# Designing a minibinder against ribosomal protein uS10c

The starting design is a 65-residue, three-helix minibinder that lays helices 1 and 3 against its target, the small ribosomal subunit protein uS10c. All structures here, and all changes in binding, come from computer prediction and have not been measured.

Target sequence: MENINKNKIRIKLKTYNYKLLKISCDSIITAAKITNTKIIGPIPIPTRRKIYCVLRSPHVDKDSREHFEIKIHTKLIDIHKPSAKTIDALMKLNIPAGVEVEVKL

Starting binder: DEEEDIELLLKLFELFLKVQQSDDEEVMKEFIEAVREILRKSKNPEIKMIAKSALKKVLKKREKQ

On binder helix 1, Ile6, Leu9, Leu10, Leu12, Phe13, Phe16 and Leu17 cover a largely hydrophobic surface that includes the target's Ile9, Ala84, Ile87, Leu90, Met91, Val101, Val103 and Leu105. The binder's Gln21 hydrogen-bonds to the backbone of target Val101. From helix 3, Ile50 rests against target Ala84 and Asp88, while Lys57 hydrogen-bonds to target Asn94 and the Met91 backbone.

Mutations always refer to the binder. Each candidate is built from, and compared with, the best design so far, called the parent sequence.

## The hydrophobic patch and its rim

L10K+E14K+S53R gives a predicted gain and becomes the parent sequence. On helix 1, Lys10 keeps leucine's contacts with target Ile9 and Leu105, trades Ile87 for Pro82, and hydrogen-bonds to the target's Lys6 backbone. Lys14 lies along target Val103 and Leu105, which glutamate only grazed. Lysine plausibly suits this rim because its hydrocarbon stem can cover nonpolar groups while its charged tip stays exposed.

On helix 3, Arg53 forms a salt bridge with target Asp88 where serine made no lasting contact, although it also sits against the like-charged target Lys92. Binder Phe13, meanwhile, exchanges target Ile87 for Ile9 and Ile11. No single mutation can be credited.

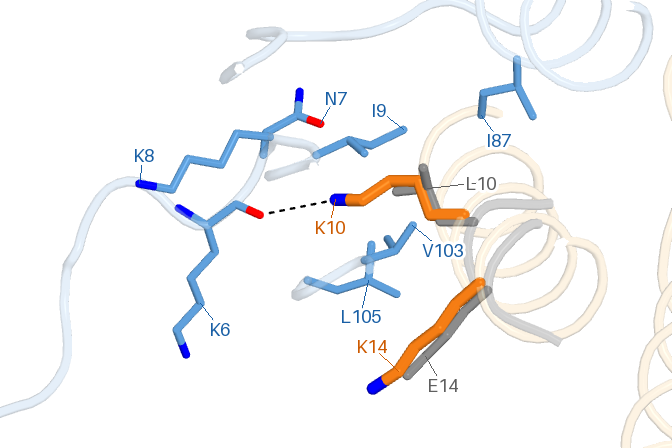
L10K and E14K near target Lys6, Ile9, Val103 and Leu105, with old side chains in gray, new ones in orange and target residues in blue. Only one of the repeated predictions is pictured each time, with dashes for its possible hydrogen bonds; the text goes by what most predictions agree on, which may be fewer bonds.

With L9Y+F13M+A54V, the predicted loss is large, and the binder can no longer be placed reliably. In the parent, Leu9 meets target Ala84 and Ile87, Phe13 spans target Ile9, Ile11, Leu90, Met91 and Val103, and Ala54 just brushes target Met91. Flexible methionine may fill that space less well than a ring, or the bulkier tyrosine and valine may crowd the interface.

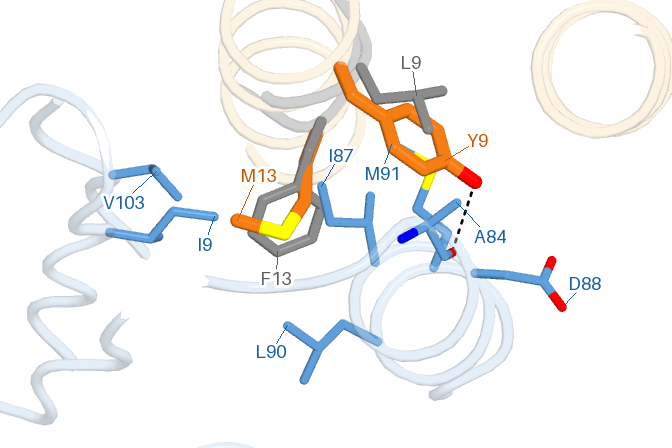
F13M and L9Y with target Ile9, Ala84, Ile87, Leu90, Met91 and Val103.

E46D+I50K+R53K+A54M, all on helix 3, brings a predicted loss. The shorter Asp46 drops glutamate's salt bridge to target Lys85, Lys53 drops arginine's to target Asp88, and Lys50 still touches Asp88 but lets go of target Ala84. Met54 does reach further onto target Met91, but contacts made by binder Ile6, Leu17 and Lys57 thin out. Keeping the charges at 46 and 53 is apparently not enough to keep their pairings.

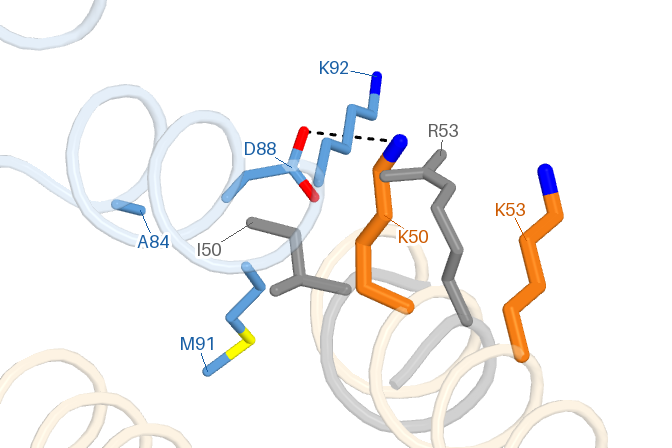
I50K and R53K beside target Ala84, Asp88, Met91 and Lys92.

A large predicted loss follows K11M+F13R+F16M, again without a trustworthy binding mode. The parent's Lys11 only skims target Leu105, whereas Phe16 lies against target Met91 and Phe13 occupies the middle of the patch. Putting a charge among those hydrophobic residues is the likeliest problem, though the other mutations may contribute.

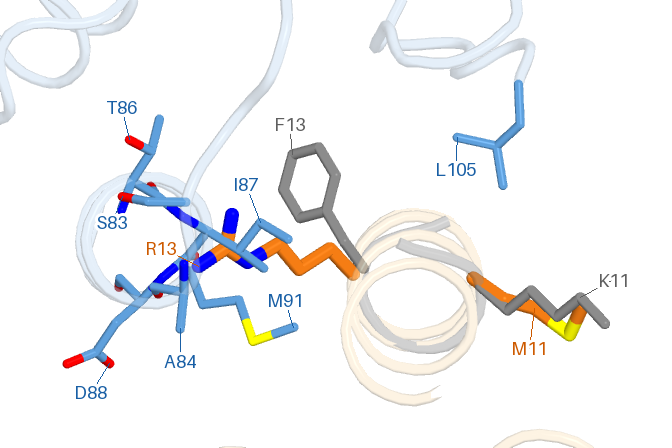
F13R and K11M, laid onto the parent's pose, with target Ala84, Ile87, Asp88, Met91 and Leu105.

## Contacts around the ends of the patch

K10R+L17V+K29R+E30R leaves predicted binding about level, so the parent stays. Arg10 extends lysine's backbone hydrogen bonding from target Lys6 to Asn5 and Lys8 as well. Val17 touches target Val101 and Val103, where the parent's leucine holds only Val103, and binder Ala54 settles against target Met91. Positions 29 and 30, on helix 2, stay clear of the target. Extra contacts need not add up to a gain.

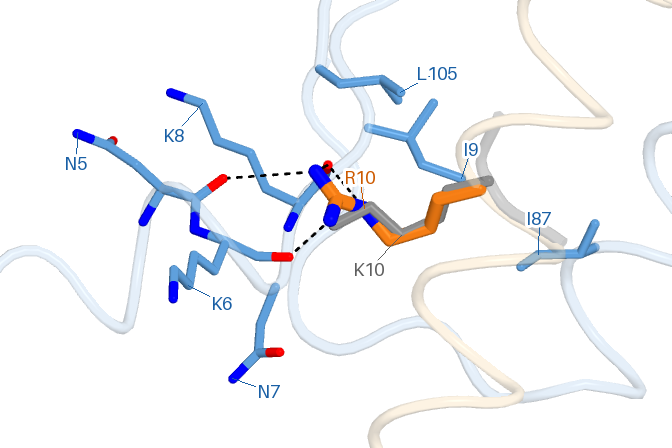
K10R alongside target Asn5, Lys6, Lys8, Ile9 and Leu105.

K10M+D24S+K41R also makes no real difference to the prediction. Met10 gives up the hydrogen bond to target Lys6 but keeps Ile9, Pro82 and Leu105 and adds Asn7 and Lys8. Loop position 24 and helix 2 position 41 are outside the interface. Since lysine, arginine and methionine fare alike at 10, a long, flexible chain may matter more there than charge.

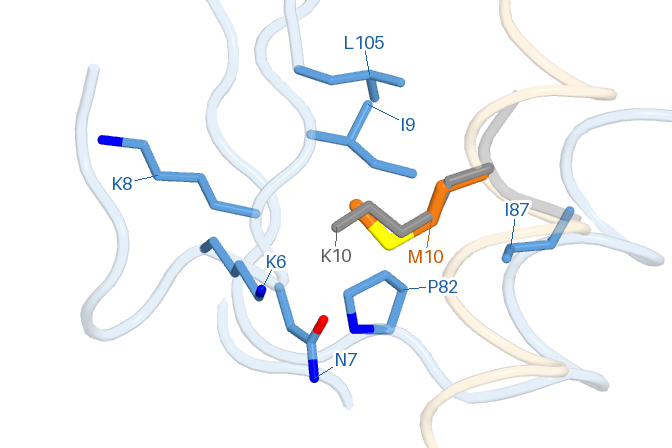
K10M with target Asn7, Lys8, Ile9, Pro82 and Leu105.

For L17V+M28L+K57R, the predicted result is another draw. Val17 again picks up target Val101, and position 28 stays away from the target. Arg57 reproduces the parent lysine's hydrogen bonds to target Asn94 and the backbone of Met91, Lys92 and Leu93, and also leans on Lys92. Either basic side chain can donate to the carbonyls exposed where this target helix ends.

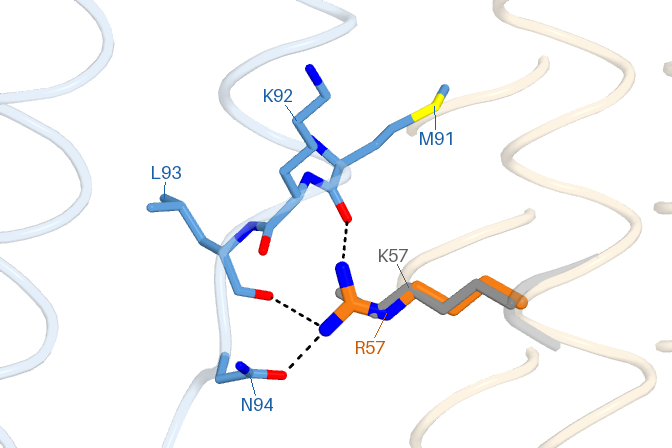
K57R next to target Met91, Lys92, Leu93 and Asn94.

E2Y+L17V+K60A+K64A produces a predicted gain and takes over as the parent sequence. Tyr2, at the start of helix 1, hydrogen-bonds to the backbone of target Ala84, which glutamate did not engage. Val17 contacts target Val101 and Val103, and binder Ala54 closes onto target Met91. Positions 60 and 64 are off the interface before and after. L17V has appeared in candidates that gained nothing, so Tyr2 is an appealing explanation, but its effect is not isolated.

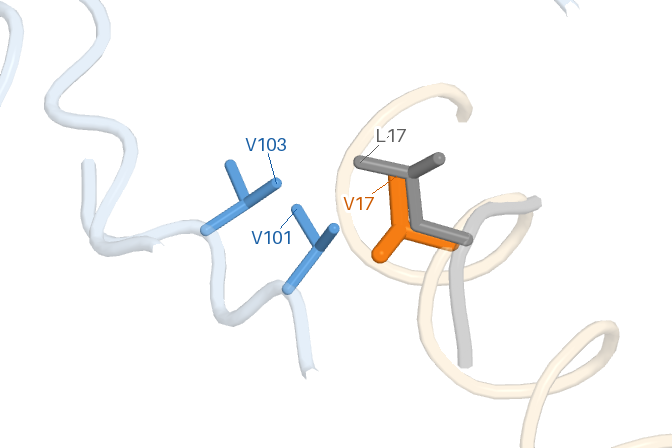
L17V against target Val101 and Val103.

## Around the target's Met91

L12I+E46D+I50V+K57Y comes out as a predicted loss. Ile12 keeps only a glancing contact with target Met91, and Tyr57 makes none of lysine's hydrogen bonds at the end of the target helix. Val50 preserves the contacts with target Ala84 and Asp88, while position 46 is marginal with either acid. New backbone hydrogen bonds from binder Lys10 and Gln21 do not compensate, and the changes at 12 and 57 are the natural suspects.

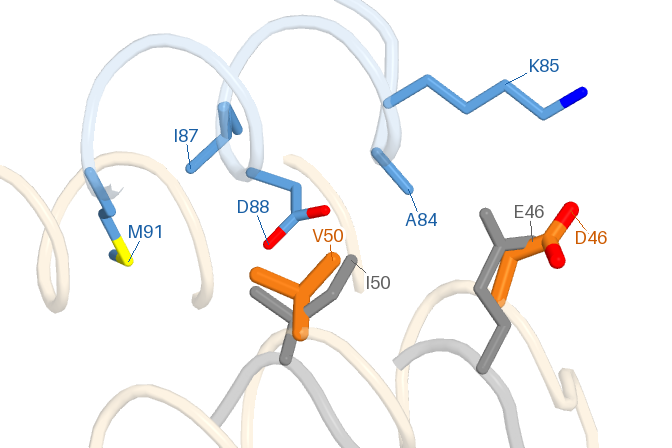
I50V and E46D near target Ala84, Lys85 and Asp88.

The prediction for Y2N+F13W+F16Y+K57E is a loss too. Trp13 keeps all of phenylalanine's partners and adds target Ile87, and Tyr16 stays on target Met91, so the aromatic core looks intact. However, Asn2 loses the hydrogen bond to target Ala84, and Glu57 loses lysine's network, as expected of a carboxylate that cannot donate to carbonyls. Binder Arg53 also slips off target Lys92. With so much changing, tryptophan itself cannot be judged.

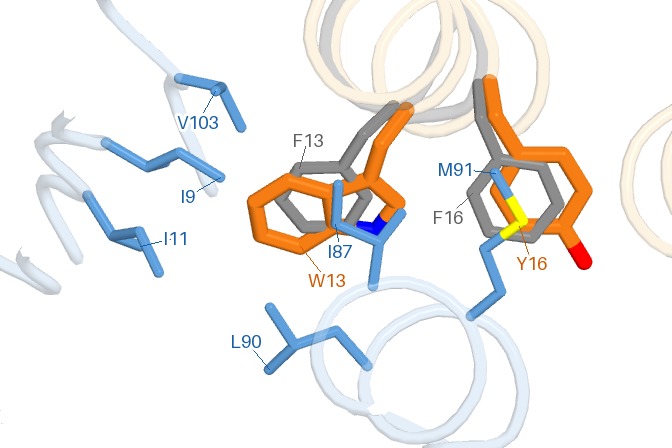
F13W and F16Y with target Ile9, Ile11, Ile87, Leu90, Met91 and Val103.

E7D+K11E+E46S+K57L is predicted to be roughly neutral and is not carried forward. Asp7 and Ser46 shed faint contacts with target Asn7 and with target Ala84 and Lys85, respectively, while Glu11 sits more firmly against target Leu105 than lysine did. Leu57 makes no hydrogen bonds and only grazes target Met91. The Lys57 network therefore seems dispensable in this combination, which cautions against blaming the earlier losses on its absence alone.

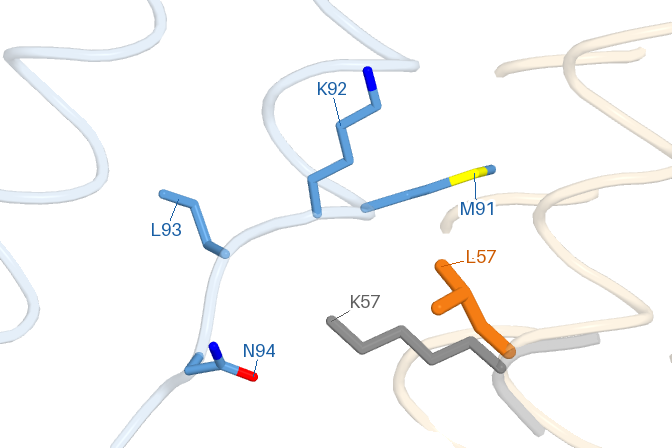
K57L beside target Met91, Lys92, Leu93 and Asn94.

## Helix 1 and the surrounding surface

D1S+V19A+Q20M yields a predicted gain, making it the new parent sequence. Neither the N-terminal residue nor helix 1 positions 19 and 20 touch the target consistently, before or after, so contacts do not explain the result. Alanine favors a helix more than valine does, but an effect on the binder's own fold is only a guess.

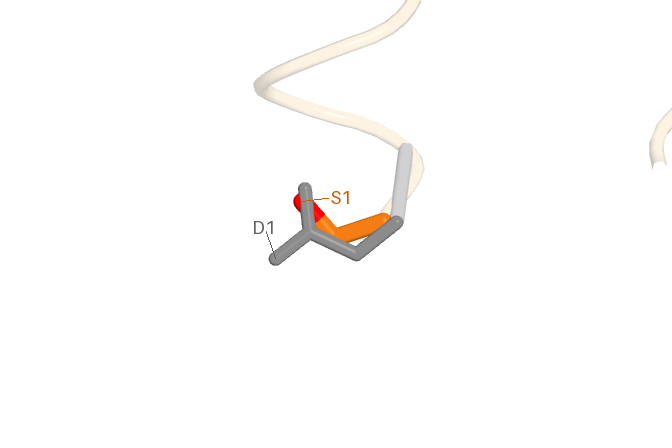
D1S, with no target residue close enough to draw.

L9F+K14R+F16I leads to a large predicted loss. The binder shifts, and Phe9 now touches target Ile9, Ile87, Leu90 and Met91, in place of leucine's Ala84 and Ile87. Arg14 leaves target Val103 and Leu105 for a faint contact with Val101, while Ile16 stays on target Met91. Binder Ile6 comes off target Ser83 and Ala84, and Tyr2 moves its hydrogen bond to target Pro82. A ring at 9 may push helix 1 out of position, which would fit the earlier L9Y result, though neither was tested alone.

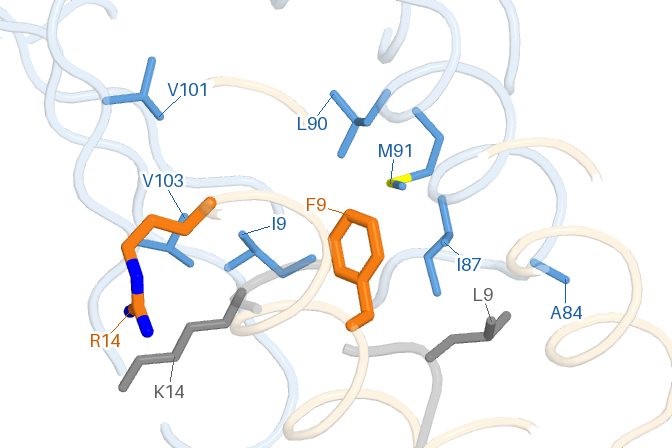
L9F and K14R with target Ile9, Ala84, Ile87, Met91, Val101 and Val103.

Predicted binding hardly moves with E7R+E26R+L59E. Arg7 gives up glutamate's slight contact with target Asn7, and binder Lys10 loses touch with target Pro82. Positions 26 and 59, on helices 2 and 3, remain outside the interface, which probably explains why such big changes in charge are tolerated.

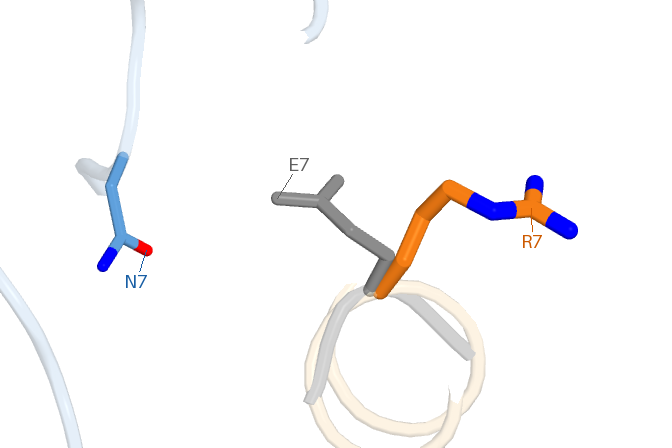
E7R near target Asn7.

L8M+K11R+R62V is essentially a predicted tie with the parent. Arg11 skims target Leu105 just as lysine does, and positions 8 and 62 have no regular partner on the target. Binder Lys10 adds a hydrogen bond to target Asn7, perhaps too exposed to water to count for much.

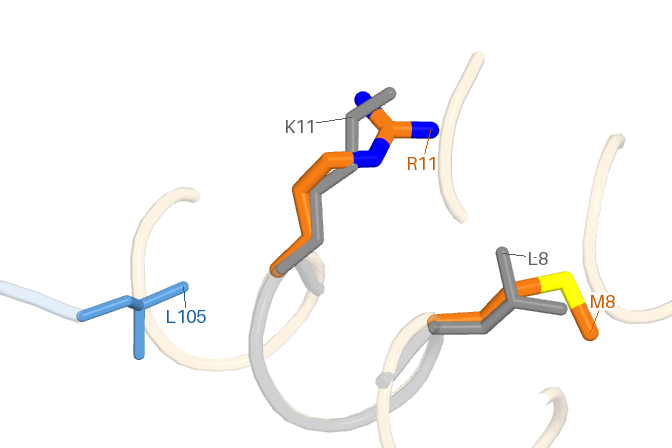
K11R and L8M with target Leu105.

L8M+E26R+I32R registers neither a predicted gain nor a loss. None of these positions on helices 1 and 2 engages the target with either side chain, and the only contact to go is between binder Lys10 and target Pro82. That says little about how well the binder would fold with a charge replacing isoleucine.

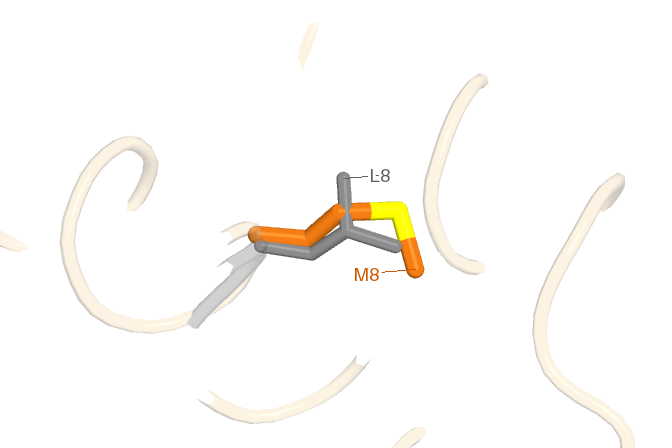
L8M, with no target residue within drawing range.

E30M+A54P+L55H results in a predicted loss. Pro54 touches target Met91 as alanine does, positions 30 and 55 stay off the target, and binder Gln21 even adds a hydrogen bond to the target's Val99 backbone. The contacts offer no explanation. Proline lacks the amide hydrogen a helix needs, so it may distort helix 3, and His55 may disturb the binder's own packing.

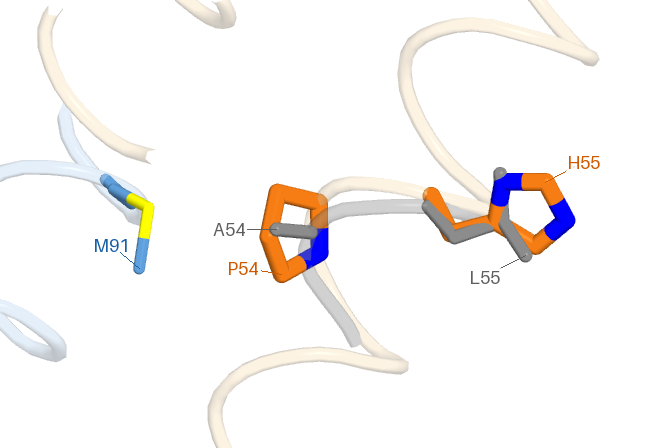
A54P and L55H near target Met91.

With E7R+K29R+E30M, the prediction is about unchanged. Arg7 again loses the faint contact with target Asn7, binder Lys10 parts from target Pro82, and positions 29 and 30 stay clear. Since E30M is tolerated here, the previous loss more likely comes from A54P, L55H or both.

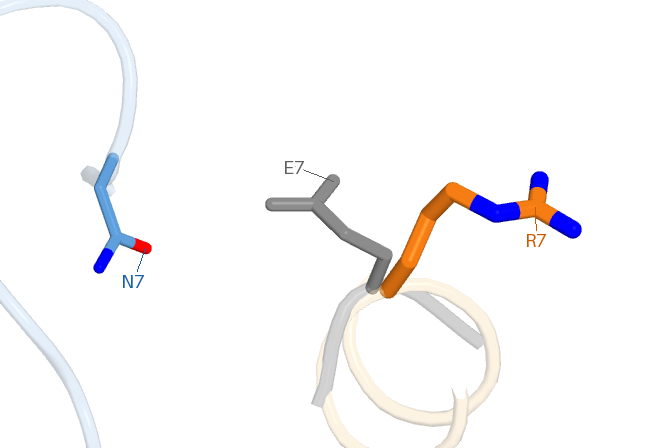
E7R beside target Asn7.

## What the uS10c surface asks of a binder

The best design is the parent established by D1S+V19A+Q20M, which also carries L10K+E14K+S53R and E2Y+L17V+K60A+K64A. It shows a large predicted gain over the start, and its interface is modelled with confidence.

Final binder: SYEEDIELLKKLFKLFVKAMQSDDEEVMKEFIEAVREILRKSKNPEIKMIAKRALKKVLAKREAQ

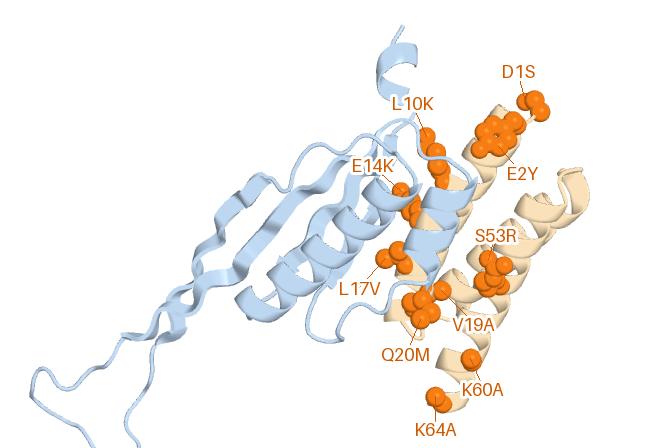
The final complex, with the target in pale blue, the binder in pale orange and side chains that differ from the start as orange spheres.

The predictions favor a hydrophobic stripe on binder helix 1, centered on Phe13 against the target's Ile9, Ile11, Leu90, Met91 and Val103. Aliphatic Ile6 and Leu9 cover target Ser83, Ala84 and Ile87, Leu12 and Phe16 flank target Met91, and valine or leucine at 17 meets target Val103.

At the rim, they favor long side chains: lysine, arginine or methionine at binder position 10, and Lys14 across target Val103 and Leu105. Binder Tyr2 and Gln21 supply hydrogen bonds to the target backbone at either end. On helix 3, the favored set is Ile50 by target Ala84, Arg53 paired with target Asp88, and a small Ala54 by target Met91. Lysine or arginine at 57 caps the target helix, although leucine can be tolerated.

Because every mutation came in a group, the warnings are inferences. The predictions argue against aromatic rings at binder position 9, methionine or arginine at 13, proline within helix 3, and swapping out Ile50 and Arg53 together. Tyrosine and glutamate at 57 appear only in predicted losses, and changing charges away from the interface generally does little.